User: What surface does this minibinder cover on its target, the HTH-type transcriptional regulator SarZ from Paenibacillus?

Target: MGNDNIGSIASSYMQLLPLLYRAMDDPQRGSGGWKAPADITHLQIHILEELYRHEDGIAMTPLSRVIRVSKQQLTPLIAKLEEKGYVGKQAGETDKRLVLLRLTEKGRAMVLERWGGFHASLRVRLERLGDEDRTDLAFAIDKMARILGRLPDPEAEA

Starting binder: SASLFALLFSPVGFVFFEIAFKMYRYGGEEALPLIERLAEILSGFTTAEAHRYLDSFDRDLDEAEPRKMSREEWIRFFEDEIRRLERLLDEKNR

Folding the sequences together gives this model.
């Protein structure tokens, strides 16, 4: 009885979801926003966003683990992205035998354009808060991220 | 519940967020039970399977948006999508 607040936490999280969706809702519904290029799948978009987080590049194996697809599935996806000019390959600085995957300038620009729309919408919503509320929100988000970052990675436990 | 937490920190969470945001945009508060069901179903999918569904969901959405449907019509559209996703999960588990 004294330590069963797990259900309460889960319930509070579910109640938070509609507030988050309202905060992120694009006020320009149906008029604009980022659209994926033709012939690029959502999995490929996800790969590009992950590569954005790796400015110095990432090898195929660690990338496949982060995305949680096999290297056999990942290889043709990367080949297509490379063919379209979004991804490039470079030799590793520490181990020249390693092939690192990186965004090209075209790939980087696409990710930034996608993120720019989201960032702009969220900024407008946050400007409606007072300074104290924004400070409290920043603290709450940071604390949540730190605590949830302690959860075990399901892939690492396999 | 616990499945929702795991989903949010996985690559399948990318798919959940993309679909849930559209459900809320068009269905509003009435879509929240469907968003909960979405989380439960997607937790049974691999990354590749979930992203393939998202591609097809976006095609269905692209066909629906020009019709300028009511909120009630959008809820029915999302209910149909959830039933399709449930069938996909059932087929993979057989």
């Amino acid at each position: 009885m004294g330590n069963d607040n797990i259900g309460s936490i889960a319930s509070s999280y579910m109640q938070l979801l509609p507030l988050l969706y309202r905060a992120m809702d694009d006020p320009q519904r149906g008029s604009g926003g980022w659209k994926a290029p033709a012939d690029i799948t959502h999995l490929q978009i996800h790969i590009l966003e992950e590569l954005y987080r790796h400015e110095d590049g990432i090898a195929m194996t660690p990338l496949s683990r982060v995305i949680r697809v096999s290297k056999q599935q990942l290889t043709p996806l990367i080949a297509k992205l490379e063919e379209k000019g979004y991804v490039g390959k470079q030799a590793g600085e520490t181990d020249k035998r390693l092939v690192l995957l990186r965004l090209t300038e075209k790939g980087r620009a696409m990710v930034l354009e996608r993120w720019g729309g989201f960032h702009a919408s969220l900024r407008v919503r946050l400007e409606r808060l007072g300074d104290e509320d924004r400070t409290d929100l920043a603290f709450a988000i940071d604390k949540m991220a730190r605590i949830l970052g302690r959860l075990p990675d399901p892939e690492a436990e396999a | 519940s616990a499945s929702l937490f795991a989903l949010l920190f996985s690559p399948v969470g990318f798919v959940f967020f993309e679909i849930a945001f559209k459900m809320y945009r068009y269905g509003g508060e009435e879509a929240l039970p469907l968003i909960e069901r979405l989380a439960e179903i997607l937790s049974g999918f691999t990354t590749a399977e979930a992203h393939r569904y998202l591609d097809s969901f976006d095609r269905d959405l692209d066909e629906a948006e020009p019709r300028k449907m009511s909120r009630e019509e959008w809820i029915r559209f999302f209910e149909d999508e959830i039933r399709r996703l449930e069938r996909l999960l059932d087929e993979k588990n057989r």

Expert: It covers a mostly helical surface, including the target's stretch from I9 to D25, the region around H42 and H46, a helix end and loop at I67 to V69, and L148 near the C-terminus. All structures and outcomes here are computed predictions, untested by experiment. Each variant is compared with the parent, the best design so far.

User: What does D58L do in the binder's fourth helix?

Expert: It brings a large predicted loss. Binder D58 lies against target H42 and hydrogen bonds to it, which leucine cannot do. That missing bond may be the cause, but the variant has no reliably modelled position on the target.

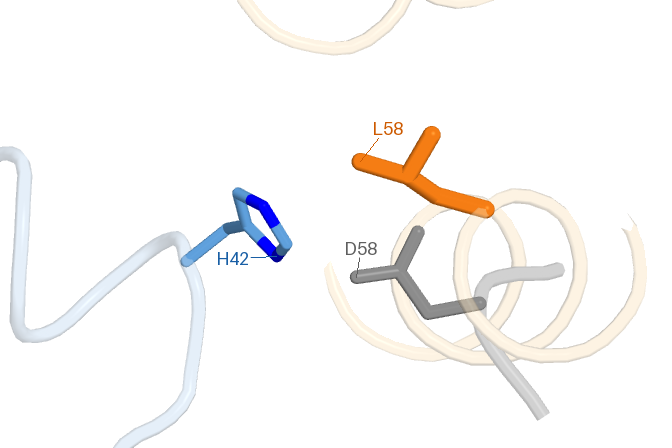
D58L beside target H42, with the old side chain gray, the new one orange and target residues blue. The close-ups each come from a single predicted structure, whose polar contacts are dashed; the text goes by what most predictions agree on, which may be fewer bonds.

User: And D55W, a turn away?

Expert: This variant is expected to be a much weaker binder. Binder D55 touches target T41 and hydrogen bonds to the backbone of target H42. The new contacts are uncertain, but tryptophan probably cannot replace that bond or fit so close to the backbone.

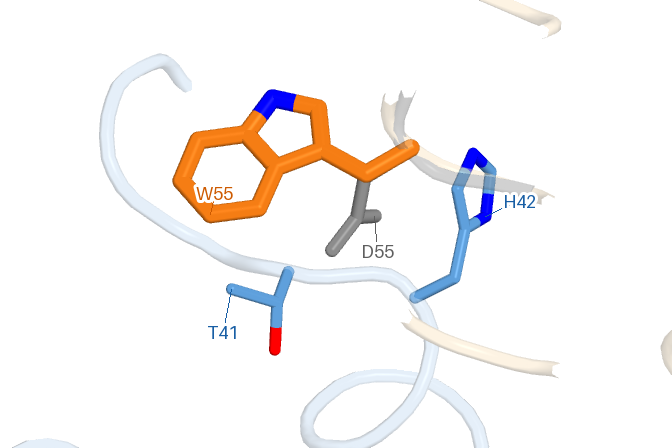
D55W laid onto the parent's pose, with target T41 and H42.

User: What about R25V in helix 2?

Expert: Predicted binding is about level, so the parent stays. Arginine's salt bridge with target D25 gives way to a valine contact with target Y21. Binder Y24 and E29 also lose their polar links to target R22, and binder L4 leaves target M14. These interactions seem either dispensable or offset by the new contact.

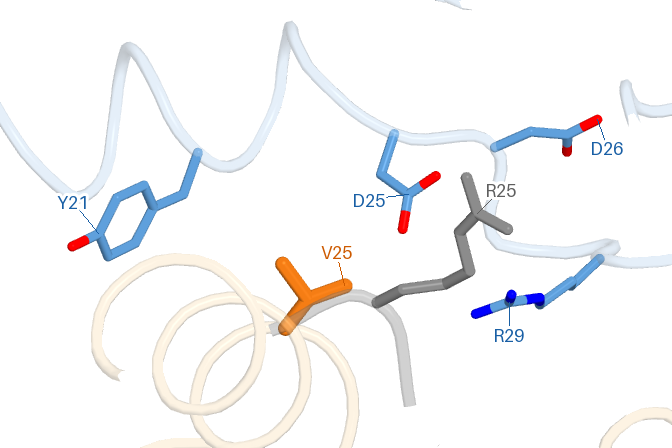
R25V with target Y21, D25, D26 and R29.

User: How does F9W in helix 1 fare?

Expert: There is little predicted change, and it is not kept. Phenylalanine rests against target L148 and L151, while tryptophan meets target Y13 and L148. Elsewhere, binder F16 reaches target L17 and binder F21 loses target D25. This hydrophobic patch apparently accepts either ring.

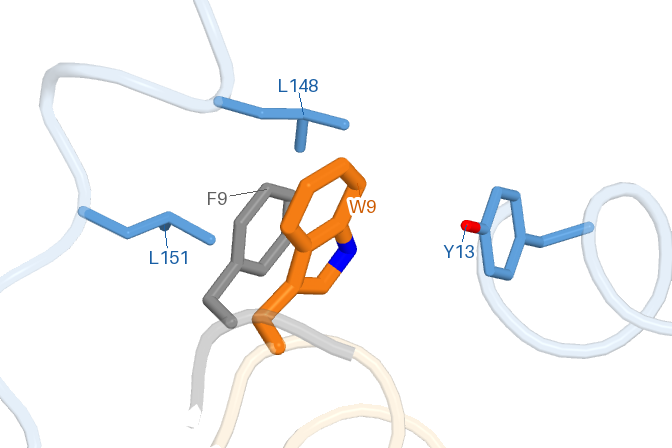
F9W with target Y13, L148 and L151.

User: What happens with H51L in helix 4?

Expert: It is predicted to bind worse. Binder H51 nestles against target H42, L43 and H46, hydrogen bonding to H46. The variant cannot be placed with confidence, but the result suggests that hydrophobic bulk alone does not replace a polar ring here.

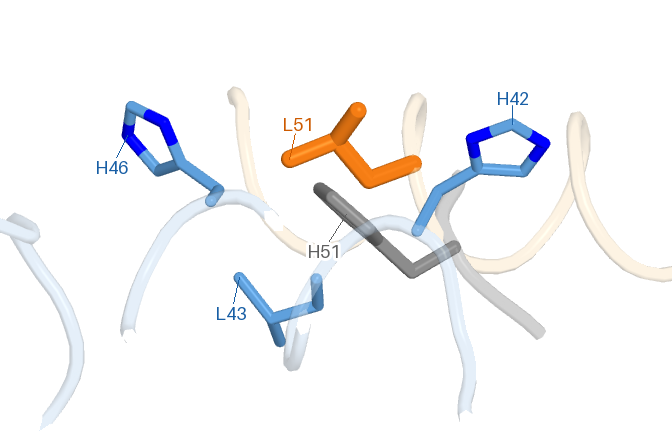
H51L with target H42, L43 and H46.

User: And L4P, near the start of helix 1?

Expert: That substitution gives a predicted loss. Binder L4 contacts target M14, and where the proline would sit is unclear. Proline lacks a backbone amide hydrogen and restricts the chain, so it may disturb the helix.

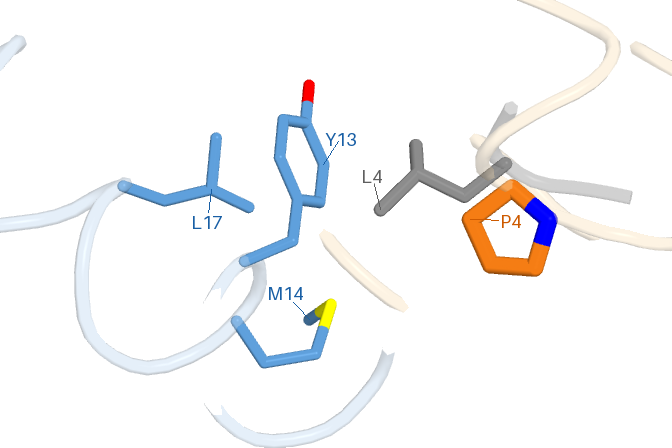
L4P with target Y13, M14 and L17.

User: What about L4Q at the same position?

Expert: It is expected to bind about as well as the parent, which stays. Glutamine only grazes target Y13 and M14, and binder F21 loses its contact with target M24. Since leucine's contact seems expendable, the proline result more likely reflects a backbone effect.

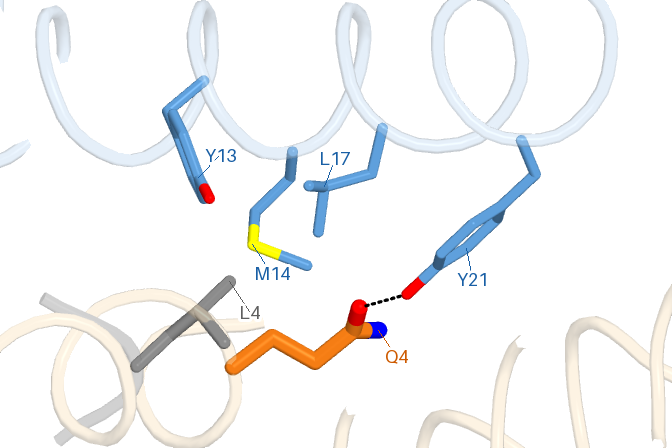
L4Q with target Y13, M14, L17 and Y21.

User: How does T47R in helix 4 compare?

Expert: The predicted loss is large. Binder T47 fits against target I67 and V69 and hydrogen bonds to the backbone of I67 and R68. No dependable arrangement emerges for the variant, but arginine is plausibly too long for a site where threonine approaches the main chain so closely.

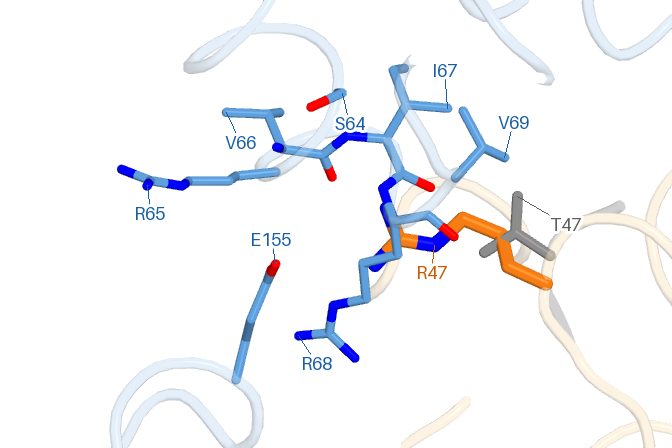
T47R laid onto the parent's pose, with target S64 through V69 and E155.

User: Back at binder position 58, what does D58G do?

Expert: It is predicted to bind far worse. Glycine removes the side chain that bonds to target H42, and the complex becomes uncertain. Glycine may also loosen the helix, but losing aspartate's interaction is the explanation that fits both this variant and D58L.

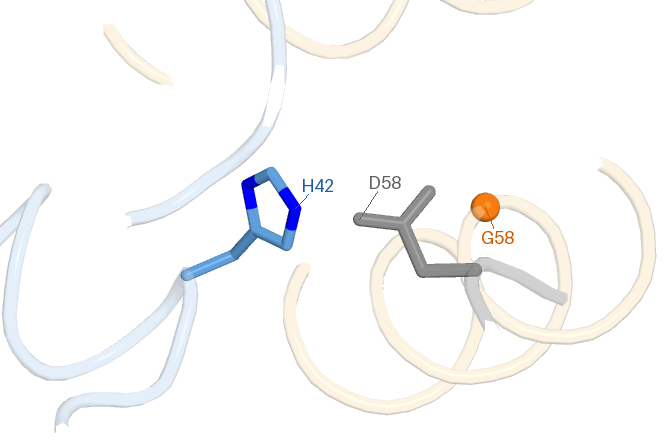
D58G beside target H42.

User: And L8K in helix 1?

Expert: A weaker binder is expected. Binder L8 lies against the ring of target Y13. Lysine's contacts cannot be read reliably, though placing a charge in this hydrophobic patch is probably costly.

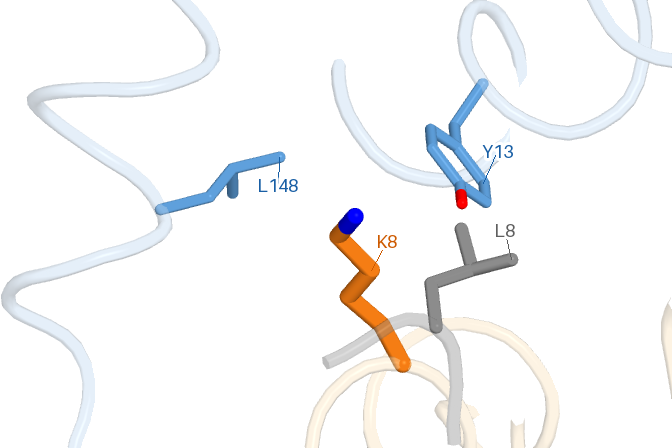
L8K with target Y13 and L148.

User: What comes of L54E in helix 4?

Expert: It gives a predicted loss. Binder L54 offers target H42 a nonpolar surface, while the variant's placement is unresolved. Glutamate would add negative charge near binder D55 and D58, which may be unfavorable in a partly buried spot.

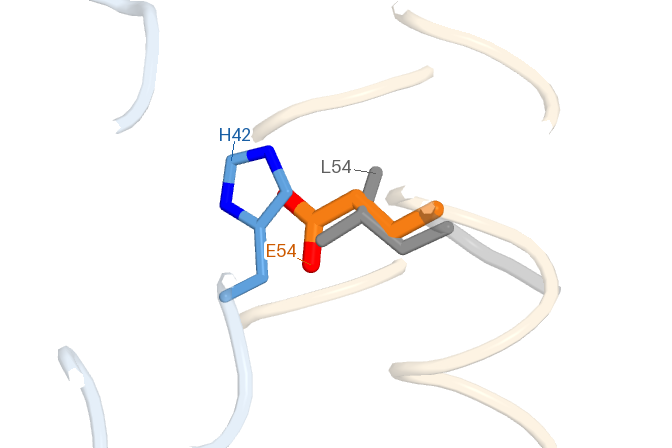
L54E beside target H42.

User: What about E18D in helix 2?

Expert: This is a predicted gain, and the variant becomes the parent. Binder E18 forms a salt bridge with target R114, whereas the shorter aspartate only brushes target W34, H42 and R114. Elsewhere, binder P11 meets target H46, binder F21 meets target W34, and binder R25 hydrogen bonds to the backbone of target R29. Shortening the side chain may let its neighbors settle closer, outweighing the lost bridge.

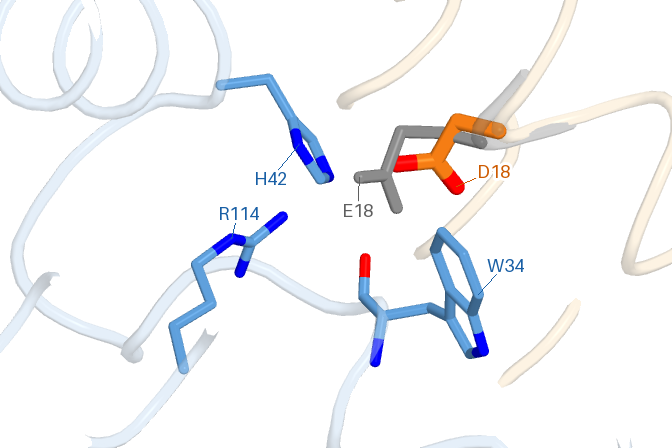
E18D with target W34, H42 and R114.

User: How does A20G in the same helix fare?

Expert: It is predicted to bind far better, so the parent now carries both E18D and A20G. Alanine's methyl group sits against target Y21, while glycine hardly reaches that ring, and binder D58 gains a contact with target K35. Glycine usually destabilizes a helix, but here it may make room for the tyrosine. The contact changes alone do not explain the size of the gain.

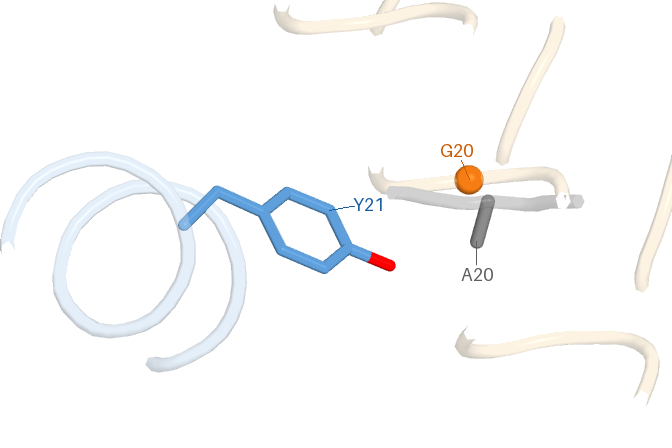
A20G beside target Y21.

User: And F21L, next door?

Expert: This variant is expected to be a weaker binder, so phenylalanine stays. In the parent, binder F21 touches target Y21, M24, D25 and W34, with a backbone hydrogen bond to Y21. Leucine keeps only the packing with Y21 and W34, and binder Y24 loses target P18. The broader aromatic side chain probably spans this patch more fully.

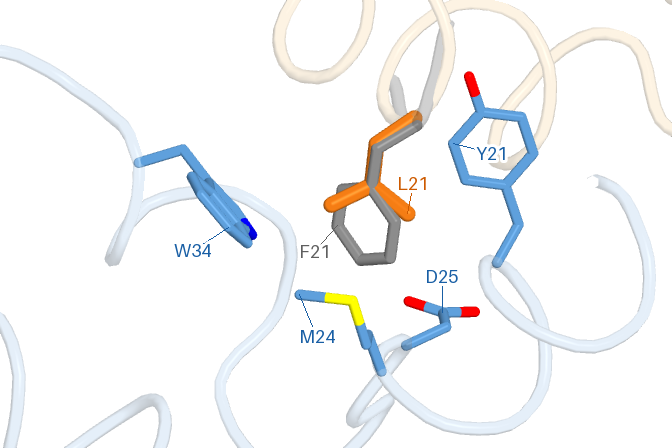
F21L with target Y21, M24, D25 and W34.

User: What does L54A do in helix 4?

Expert: Predicted binding is essentially unchanged, and the parent stands. Alanine still touches target H42, as leucine does. Binder F14 gains contacts with target H42 and E49, and binder D18 hydrogen bonds to H42. In exchange, binder P11 leaves target H46, binder R25 loses its bond to target R29, and binder D55 loses its packing against H42. Alongside L54E, this suggests that avoiding negative charge matters more here than size, although the two variants have different parents.

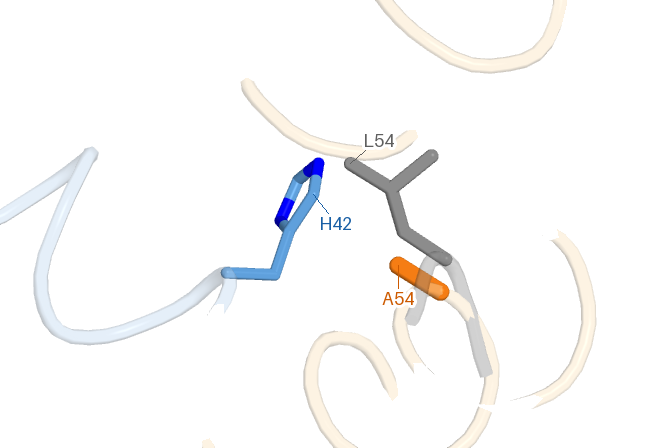
L54A beside target H42.

User: Which design is best overall?

Expert: The one carrying E18D and A20G. It is expected to be a much stronger binder than the starting design, and its interface is modelled with confidence.

Final binder: SASLFALLFSPVGFVFFDIGFKMYRYGGEEALPLIERLAEILSGFTTAEAHRYLDSFDRDLDEAEPRKMSREEWIRFFEDEIRRLERLLDEKNR

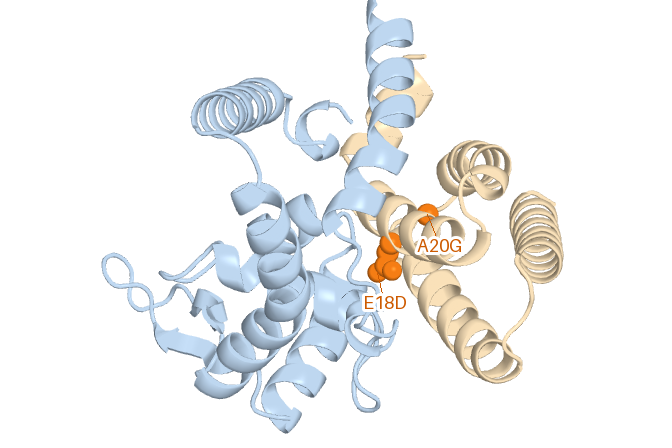
The whole final complex, with the target pale blue, the binder pale orange and the E18D and A20G substitutions as orange spheres.

User: So what does this target want from a binder?

Expert: The predictions favor compact hydrogen-bonding side chains along binder helix 4: T47 at the backbone of target I67, D55 and D58 at target H42, and H51 at target H46. The substitutions at binder positions 47, 55 and 58 give the largest predicted losses.

On binder helix 2, they favor a short aspartate at 18, glycine at 20 beside target Y21, and phenylalanine at 21 reaching target M24 and W34. On helix 1, they favor hydrophobic L8 against target Y13 and accept either phenylalanine or tryptophan at 9. Binder D62 and E65 also form salt bridges with target K35 in the final model, but no variant tests their importance.

Glutamine at binder position 4, valine at 25 and alanine at 54 are each tolerated. The predictions argue against proline at 4, lysine at 8, glutamate at 54, trimming F21 to leucine, and trading the close polar contacts of helix 4 for bulky, greasy or absent side chains.